Side-chain replacements in a minibinder against a Photorhabdus protein

The target was a protein, or possibly one domain of it, listed as Photorhabdus luminescens subsp. laumondii TTO1 complete genome segment 1/17.

Target sequence: MKQKLFGQPYDESNPEWILKGYFDVMYQKGKNYFYDVIENIIKRHGFSTDGAYCNFPDMNSFFEEEHFEGVEFTWGYPPEQAPTIIVSEATCFKYVKLACEKYLQLHPEDTEQVKSLLVQLP

Starting binder sequence: NKEKEKEETLEELIEFAKDMSPEFREVLKSYSELPKNSKPSKKTIRRKDALVKWAKEEGKDAEYVEKLLDEYMELKQ

Predicted starting complex, target first:
């Protein structure tokens, strides 16, 4: 049985389901990959793979579509047509915390590593 | 080695773009900052497409630019 952090089916009446989907994909890629994702999001760097995309705005960019507030998440493929949401940074880090807490429940042997990430959350 | 080839490919892209506006240099810089193990984000894909479109509109070698970007991405993997 394949474990997931949040797990399908997602409640699509809450559009934040897209964030649950994103972190489920990243968890399935493996432990080191999951840590890379969290570390990069803490630095406000997006981290993406096929079927799960995260973008932070860049207000200094020439490209106007990068001039937005919040954090953009996409679940699915191709990314141009897949479900997408922009959430506040507060909501983004809420889900980072939830993902880490779910990870701890599944992997209590990693407590020290996960706590080191949790203390870095805003 | 791959790090040396990556730097040479990036230098070639920068040299190709030396007369470009600051915004296109920003595109090239973002490729160098892409996290290891990350695939291109939607932002990175849009920036690549804009650069290729610019090259076509300016009568530059858009195919060469796209090949250089693809080579750089392969070296990062």
């Amino acid at each position: 049985m394949k474990q997931k952090l949040f797990g399908q089916p997602y409640d699509e009446s809450n559009p934040e389901w897209i964030l649950k989907g994103y972190f489920d994909v990243m968890y399935q890629k493996g432990k080191n990959y999951f840590y890379d994702v969290i570390e990069n999001i803490i630095k406000r760097h997006g981290f993406s793979t096929d079927g799960a995309y995260c973008n932070f705005p860049d207000m200094n960019s020439f490209f106007e579509e990068e001039h937005f507030e919040g954090v953009e998440f996409t679940w699915g493929y191709p990314p141009e047509q897949a479900p997408t949401i922009i959430v506040s940074e507060a909501t983004c880090f809420k889900y980072v915390k939830l993902a880490c807490e779910k990870y701890l429940q599944l992997h209590p042997e990693d407590t020290e590593q996960v706590k080191s990430l949790l203390v870095q959350l805003p | 080695n791959k790090e040396k080839e990556k730097e040479e490919t990036l230098e070639e892209l920068i040299e190709f773009a030396k007369d470009m506006s600051p915004e296109f240099r920003e595109v090239l810089k973002s490729y160098s900052e892409l996290p290891k193990n990350s695939k291109p984000s939607k932002k990175t894909i849009r920036r690549k497409d804009a650069l290729v479109k610019w090259a076509k509109e300016e009568g530059k070698d858009a195919e060469y630019v796209e090949k250089l970007l693809d080579e750089y991405m392969e070296l990062k993997q």

All structures and effects came from comparing computed models of the interface, and none was measured.

It seemed that p.Val27Arg/p.Lys39Arg/p.Lys42Tyr/p.Ile45Leu left the binder's predicted affinity lower. The replacements put a charge into helix 2, exchanged basic residues in the following loop, and altered two side chains in helix 3. Neither this mutant nor the starting design could be placed reliably on the target, so contacts could not explain the loss. The starting design remained the current lead.

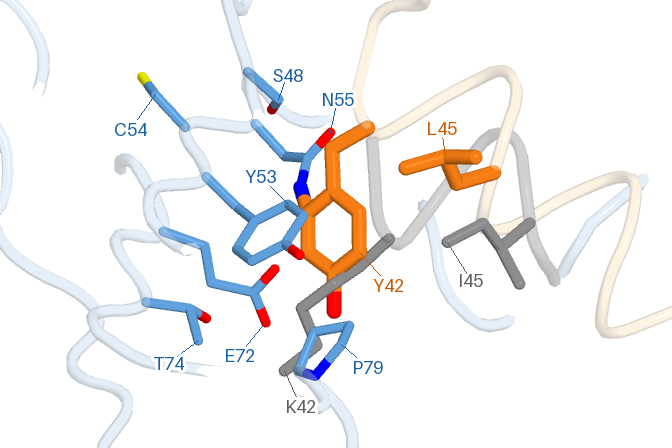
Binder replacements p.Lys42Tyr/p.Ile45Leu, with old side chains in gray, new ones in orange, and target residues, including Tyr53, Glu72 and Thr74, in blue. These views use one predicted model apiece and draw its polar contacts as dashes; some don't hold up in repeat predictions, and the text doesn't count them.

For p.Arg46Tyr, the computed verdict was that binding was destabilized. A neutral aromatic ring took the place of a positive charge in helix 3, but the docking stayed uncertain and the mutant was dropped.

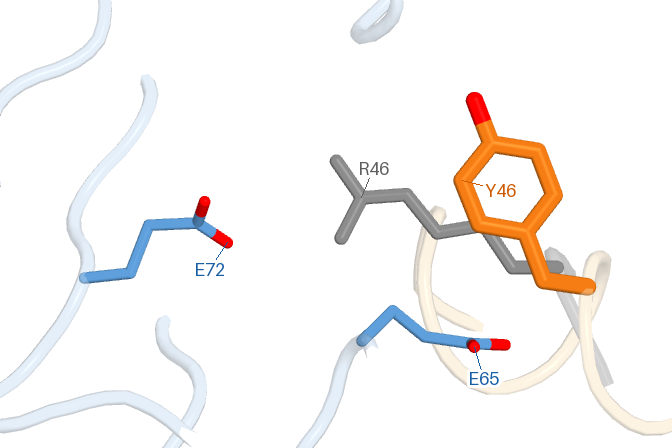
Binder p.Arg46Tyr with target Glu65 and Glu72.

The p.Arg47Leu mutant showed reduced binding in the prediction. It made the neighboring position in helix 3 hydrophobic, and neither the arginine nor the leucine had a dependable partner on the target.

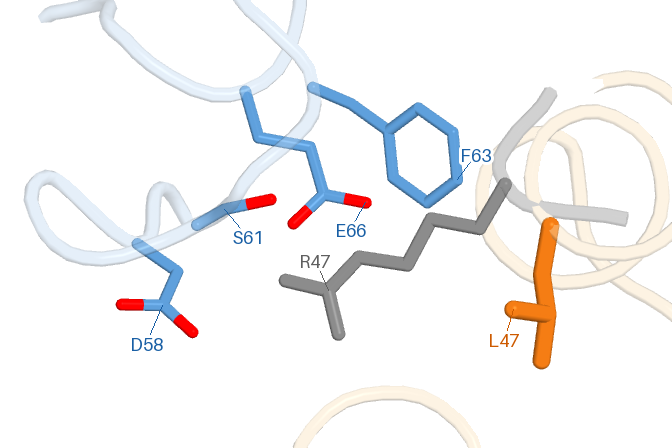
Binder p.Arg47Leu with target Asp58, Ser61, Phe63 and Glu66.

With p.Glu26Pro/p.Lys39His/p.Pro40Ile/p.Arg47Asn, modelled binding went down. Proline lacks the backbone hydrogen that helices use for bonding and might have disturbed helix 2. With simultaneous changes in the loop and helix 3, and no settled binding geometry, no single replacement could be blamed.

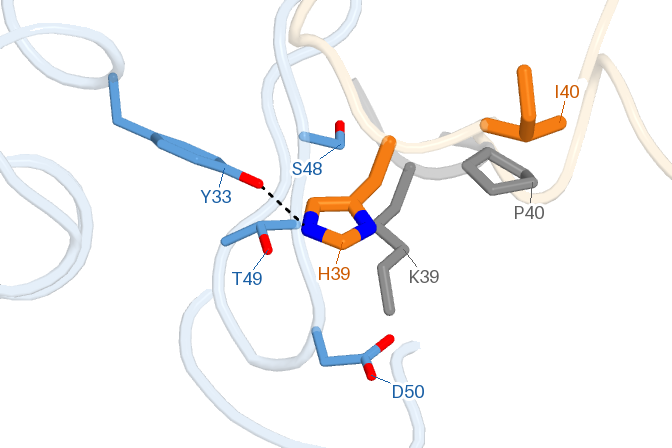
Binder p.Lys39His/p.Pro40Ile with target Tyr33, Ser48, Thr49 and Asp50.

After p.Pro35Glu/p.Lys39Gln/p.Ser41Ile/p.Lys43Asp, the binder was expected to lose affinity relative to the current lead. The loop and the start of helix 3 became considerably more negative. That might have suited an acidic target poorly, although the model was too uncertain to show any particular repulsion.

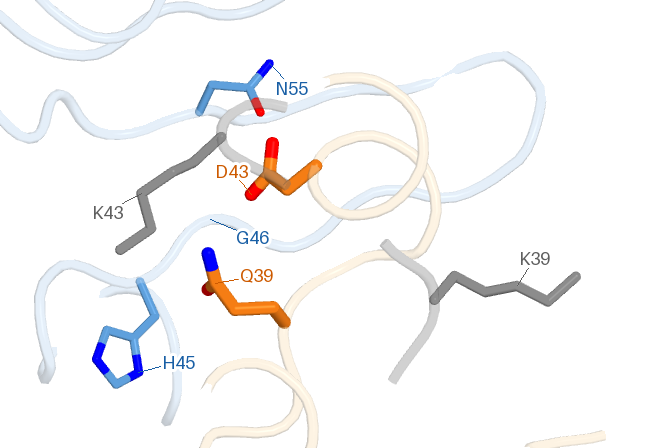
Binder p.Lys39Gln/p.Lys43Asp with target His45, Gly46 and Asn55, the old binder superimposed on the new pose.

With p.Val27Leu/p.Pro35Met/p.Ser38Glu/p.Lys43Ala on the binder, predicted affinity roughly matched that of the current lead. These replacements spanned helix 2, the loop and helix 3 without establishing a clear way of docking. They could have been individually harmless or have offset one another, and they were not kept.

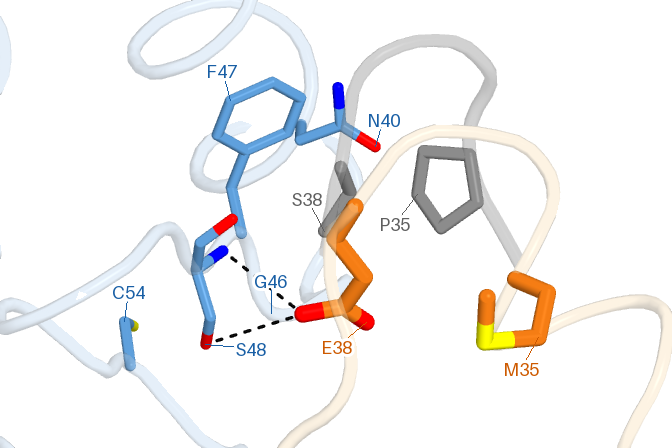
Binder p.Pro35Met/p.Ser38Glu with target Asn40, Gly46, Phe47 and Ser48.

It appeared that p.Glu23Ala lowered the computed affinity. Alanine generally suits a helix, but it removed both the charge and most of the reach of this helix 2 side chain. No trustworthy contacts were available to show whether either mattered.

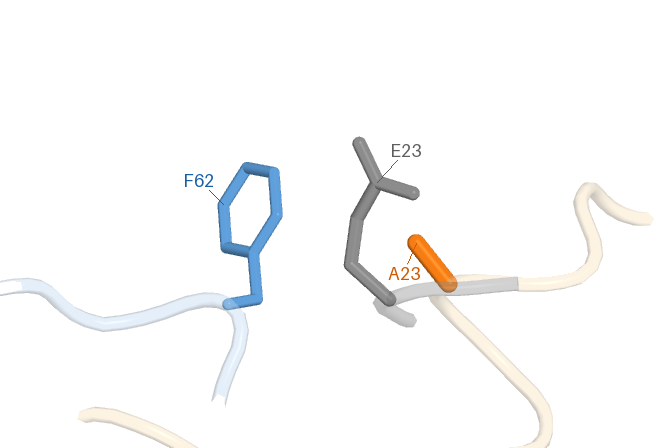
Binder p.Glu23Ala with target Phe62.

The mutant p.Glu26Leu/p.Asn37Tyr/p.Lys42Leu/p.Arg46Tyr was predicted to form a less stable complex. Polar residues in helix 2, the loop and helix 3 gave way to leucines and tyrosines. The added hydrophobic surface did not settle the binder on a definite site.

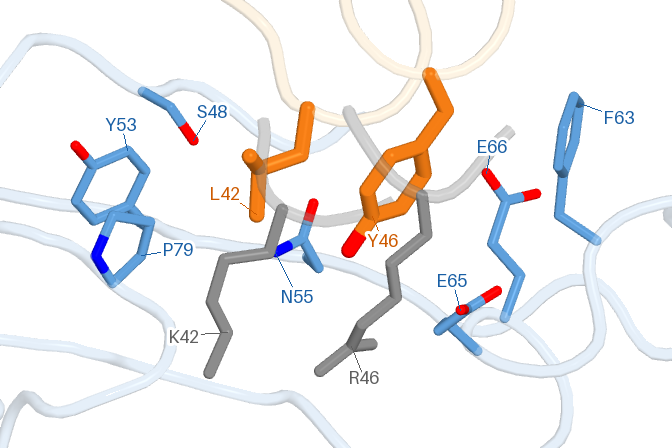
Binder p.Lys42Leu/p.Arg46Tyr with target Tyr53, Phe63, Glu65 and Glu66.

The p.Lys43Ile mutant showed weaker modelled binding. A flexible, positive side chain in helix 3 became a branched hydrocarbon unable to form hydrogen bonds. The binder's placement was again unresolved, leaving the cause open, and the starting design was still the current lead.

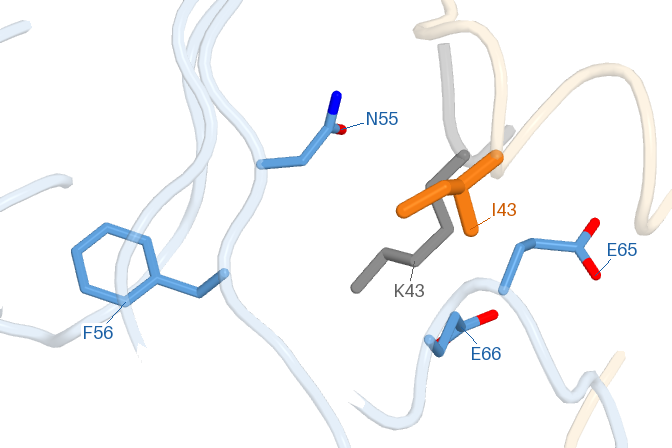
Binder p.Lys43Ile with target Asn55, Phe56, Glu65 and Glu66.

With p.Lys36Asp, predicted binding went up, and this mutant became the current lead. The binder now took a defined position on the target, yet its new loop residue, Asp36, only grazed target Phe47. So slight a contact did not explain the gain. The charge reversal may have acted indirectly, perhaps through the preferred shape of the loop.

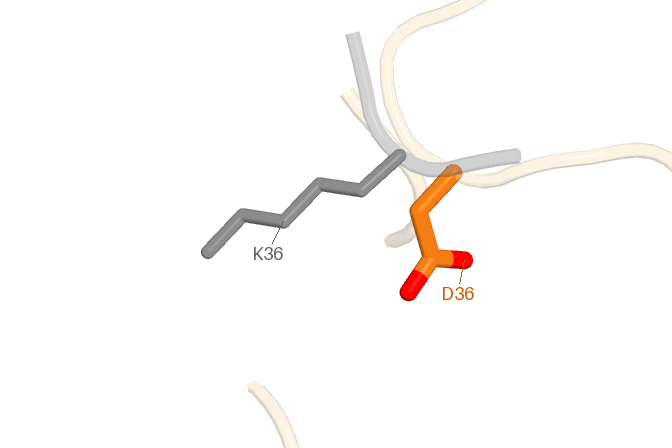
Binder p.Lys36Asp, with no target residue near enough to be drawn.

After p.Arg47His, expected affinity was about level with the current lead. Binder Arg47 had rested against target Phe63 and formed a salt bridge with target Glu66, and histidine kept only the packing. Binder Glu26 gained packing and a hydrogen bond with target Ser61, but also approached the like charge of target Asp58. Meanwhile, binder Val27 and Arg46 lost their packing against target Phe62 and Phe63, respectively, and binder Lys42 lost its salt bridge to target Glu72. Gains and losses may have balanced, and the replacement was not kept.

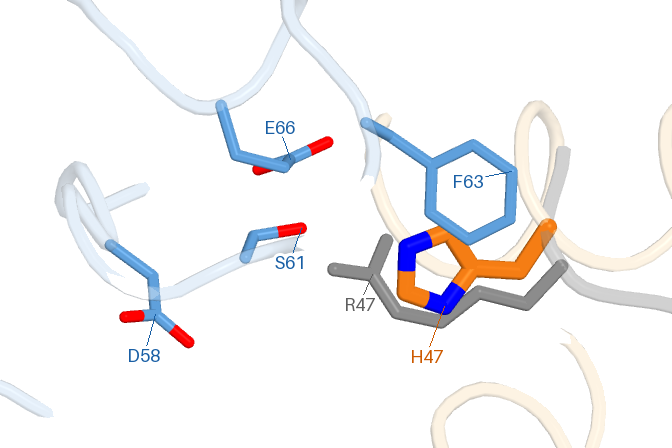
Binder p.Arg47His with target Asp58, Ser61, Phe63 and Glu66.

With p.Arg47Leu on the binder, now alongside Asp36, computed affinity approximately matched the current lead. Leucine also preserved the contact with target Phe63 while giving up the salt bridge to target Glu66. Binder Lys43 paired with that glutamate instead, which plausibly compensated. The current lead retained Arg47.

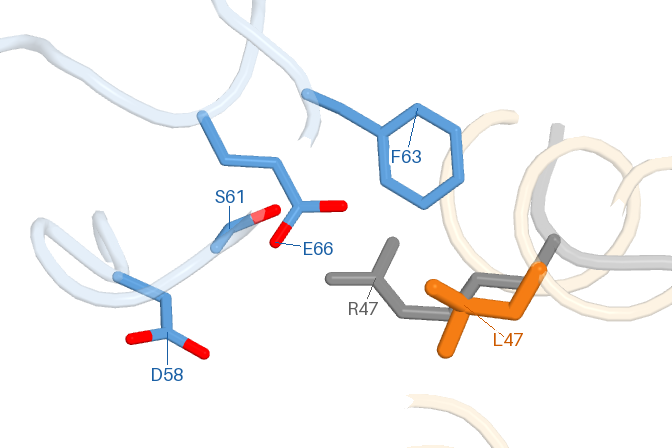
Binder p.Arg47Leu with target Asp58, Ser61, Phe63 and Glu66.

It seemed that p.Asn37Val left predicted affinity higher. In the binder's loop, Asn37 had only brushed target Tyr33, Asp36 and Phe47, whereas valine packed against the Phe47 ring. This nonpolar contact may have outweighed the losses nearby: binder Pro35 left target Asn40, and binder Ser38 lost its contact with target Phe47 and its hydrogen bond to the backbone of target Ser48. Val37 joined Asp36 in the current lead.

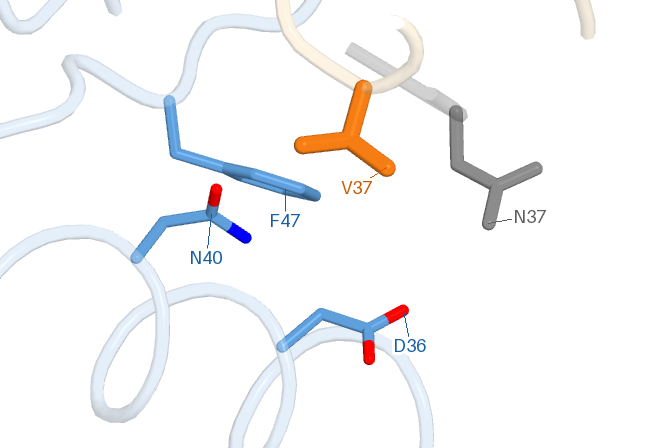
Binder p.Asn37Val with target Asp36, Asn40 and Phe47.

For p.Arg46Ile, the computed verdict was a severe destabilization of binding. Binder Arg46 had lain against target Phe63 and Glu65 and formed a salt bridge with target Glu66. With isoleucine, the binder could no longer be docked with confidence. A shorter side chain, branched close to the backbone, may have been unable to span that patch.

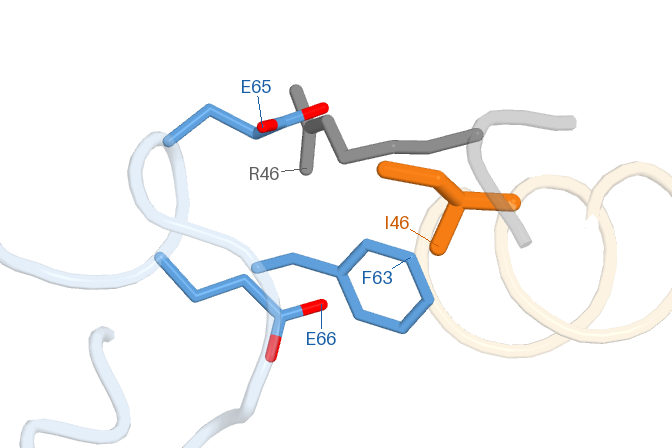
Binder p.Arg46Ile with target Phe63, Glu65 and Glu66.

The p.Arg46Tyr mutant showed improved predicted binding and became the current lead. Tyrosine kept arginine's contacts with target Phe63 and Glu65 and packed against target Glu66, while binder Lys43 supplied a salt bridge to that glutamate. Set beside isoleucine, this suggested that reach and a flat surface mattered more here than charge. The same replacement had been unfavorable in the starting design, so its benefit probably depended on the docking that came with binder Asp36 and Val37.

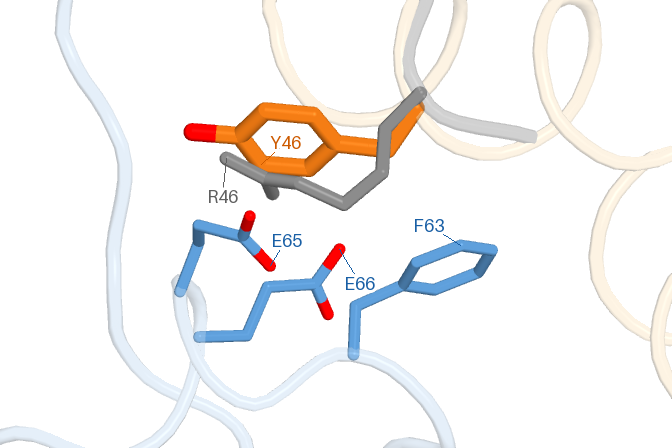
Binder p.Arg46Tyr with target Phe63, Glu65 and Glu66.

With p.Pro40Phe, modelled binding fell sharply. Binder Pro40 had made only glancing contact with target Ser48, Asp50 and Tyr53, yet the mutant had no reliable placement at all. In this sequence, the loop may have needed proline's rigidity or lacked room for a large ring. The current lead was unchanged.

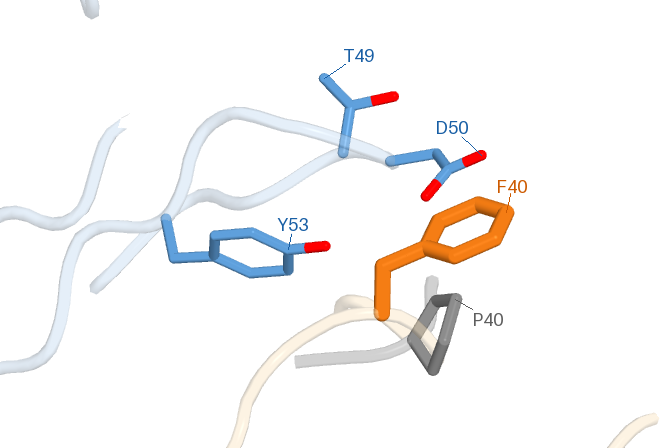
Binder p.Pro40Phe with target Thr49, Asp50 and Tyr53.

After p.Val37Asn/p.Pro40Phe/p.Val52Ile/p.Glu71Lys, the binder showed a large predicted gain in affinity, and all four replacements passed into the current lead. Binder Phe40 now lay along target Ser48, Thr49 and Asp50, a stretch that proline had scarcely reached. The restored Asn37 packed against target Phe47 as valine had, while binder Lys42 lost contact with target Pro79. Position 52 in helix 3 and position 71 in helix 4 made no persistent target contact before or after. Since phenylalanine alone had been so damaging, its effect evidently depended on its companions. Asn37 might have let the loop accommodate the ring, but no mutant isolated that contribution.

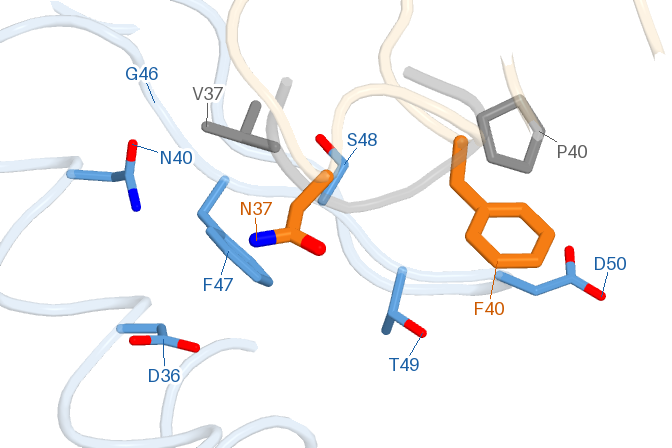
Binder p.Val37Asn/p.Pro40Phe with target Phe47, Ser48, Thr49 and Asp50.

With p.Lys43Tyr on the binder, computed affinity decreased relative to the current lead. Binder Lys43 had hydrogen-bonded to target Asn55 and the backbone of target Phe56, besides packing and forming a salt bridge with target Glu66. Tyrosine touched the same residues and kept the backbone bond, but lost the salt bridge and the bond to Asn55. Binder Ser41 picked up a hydrogen bond to that asparagine, whereas binder Lys42 lost its packing against target Tyr53 and Thr74 and its hydrogen bond to the latter. The missing charge and the disturbed neighbor probably both contributed, and lysine was retained.

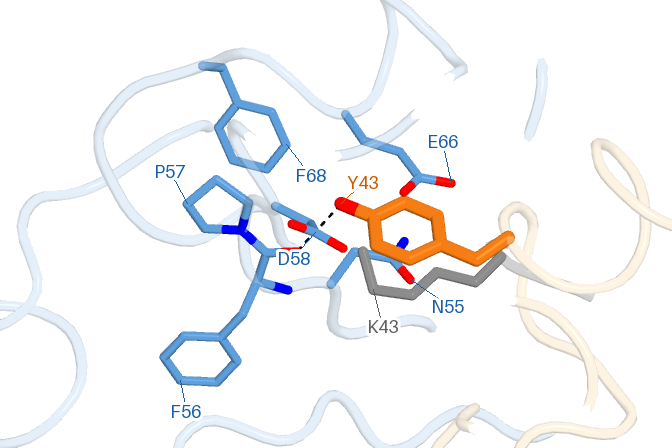
Binder p.Lys43Tyr with target Asn55, Phe56 and Glu66.

The best design overall carried p.Lys36Asp/p.Pro40Phe/p.Arg46Tyr/p.Val52Ile/p.Glu71Lys. It had a confidently modelled interface and was predicted to bind far better than the starting design.

Final binder sequence: NKEKEKEETLEELIEFAKDMSPEFREVLKSYSELPDNSKFSKKTIYRKDALIKWAKEEGKDAEYVEKLLDKYMELKQ

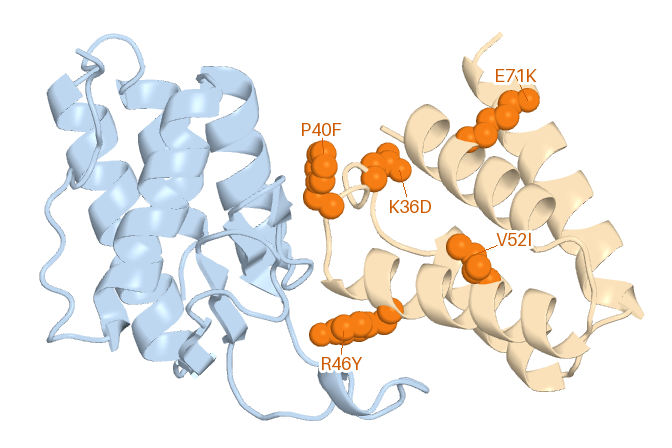
The whole final complex, with the target in pale blue, the binder in pale orange, and side chains that differ from the start as orange spheres.

Taken together, the predictions favored a binder that covered the target's aromatic residues and offered positive charges to the nearby glutamates. Target Phe62 was covered by binder Glu23, Val27 and Trp54, and target Phe63 by binder Val27, Tyr46, Arg47 and Ala50. Once the binder was docked, position 46 did best with a long, flat side chain, tyrosine ahead of arginine, while position 47 accepted arginine, histidine or leucine. Lysine suited positions 42 and 43, the former reaching target Tyr53, Glu72 and Thr74, and the latter target Asn55, Phe56 and Glu66.

In the binder's loop, the models favored Asp36 despite its minimal contact, with Pro35 against target His45 and a compact valine or asparagine at position 37 against target Phe47. Phenylalanine at position 40 was favored only in the company of binder Asn37, Ile52 and Lys71. The predictions argued against introducing that ring alone, placing isoleucine at position 46, trimming binder Glu23 to alanine, or trading the charge of binder Lys43 for hydrophobic or aromatic bulk.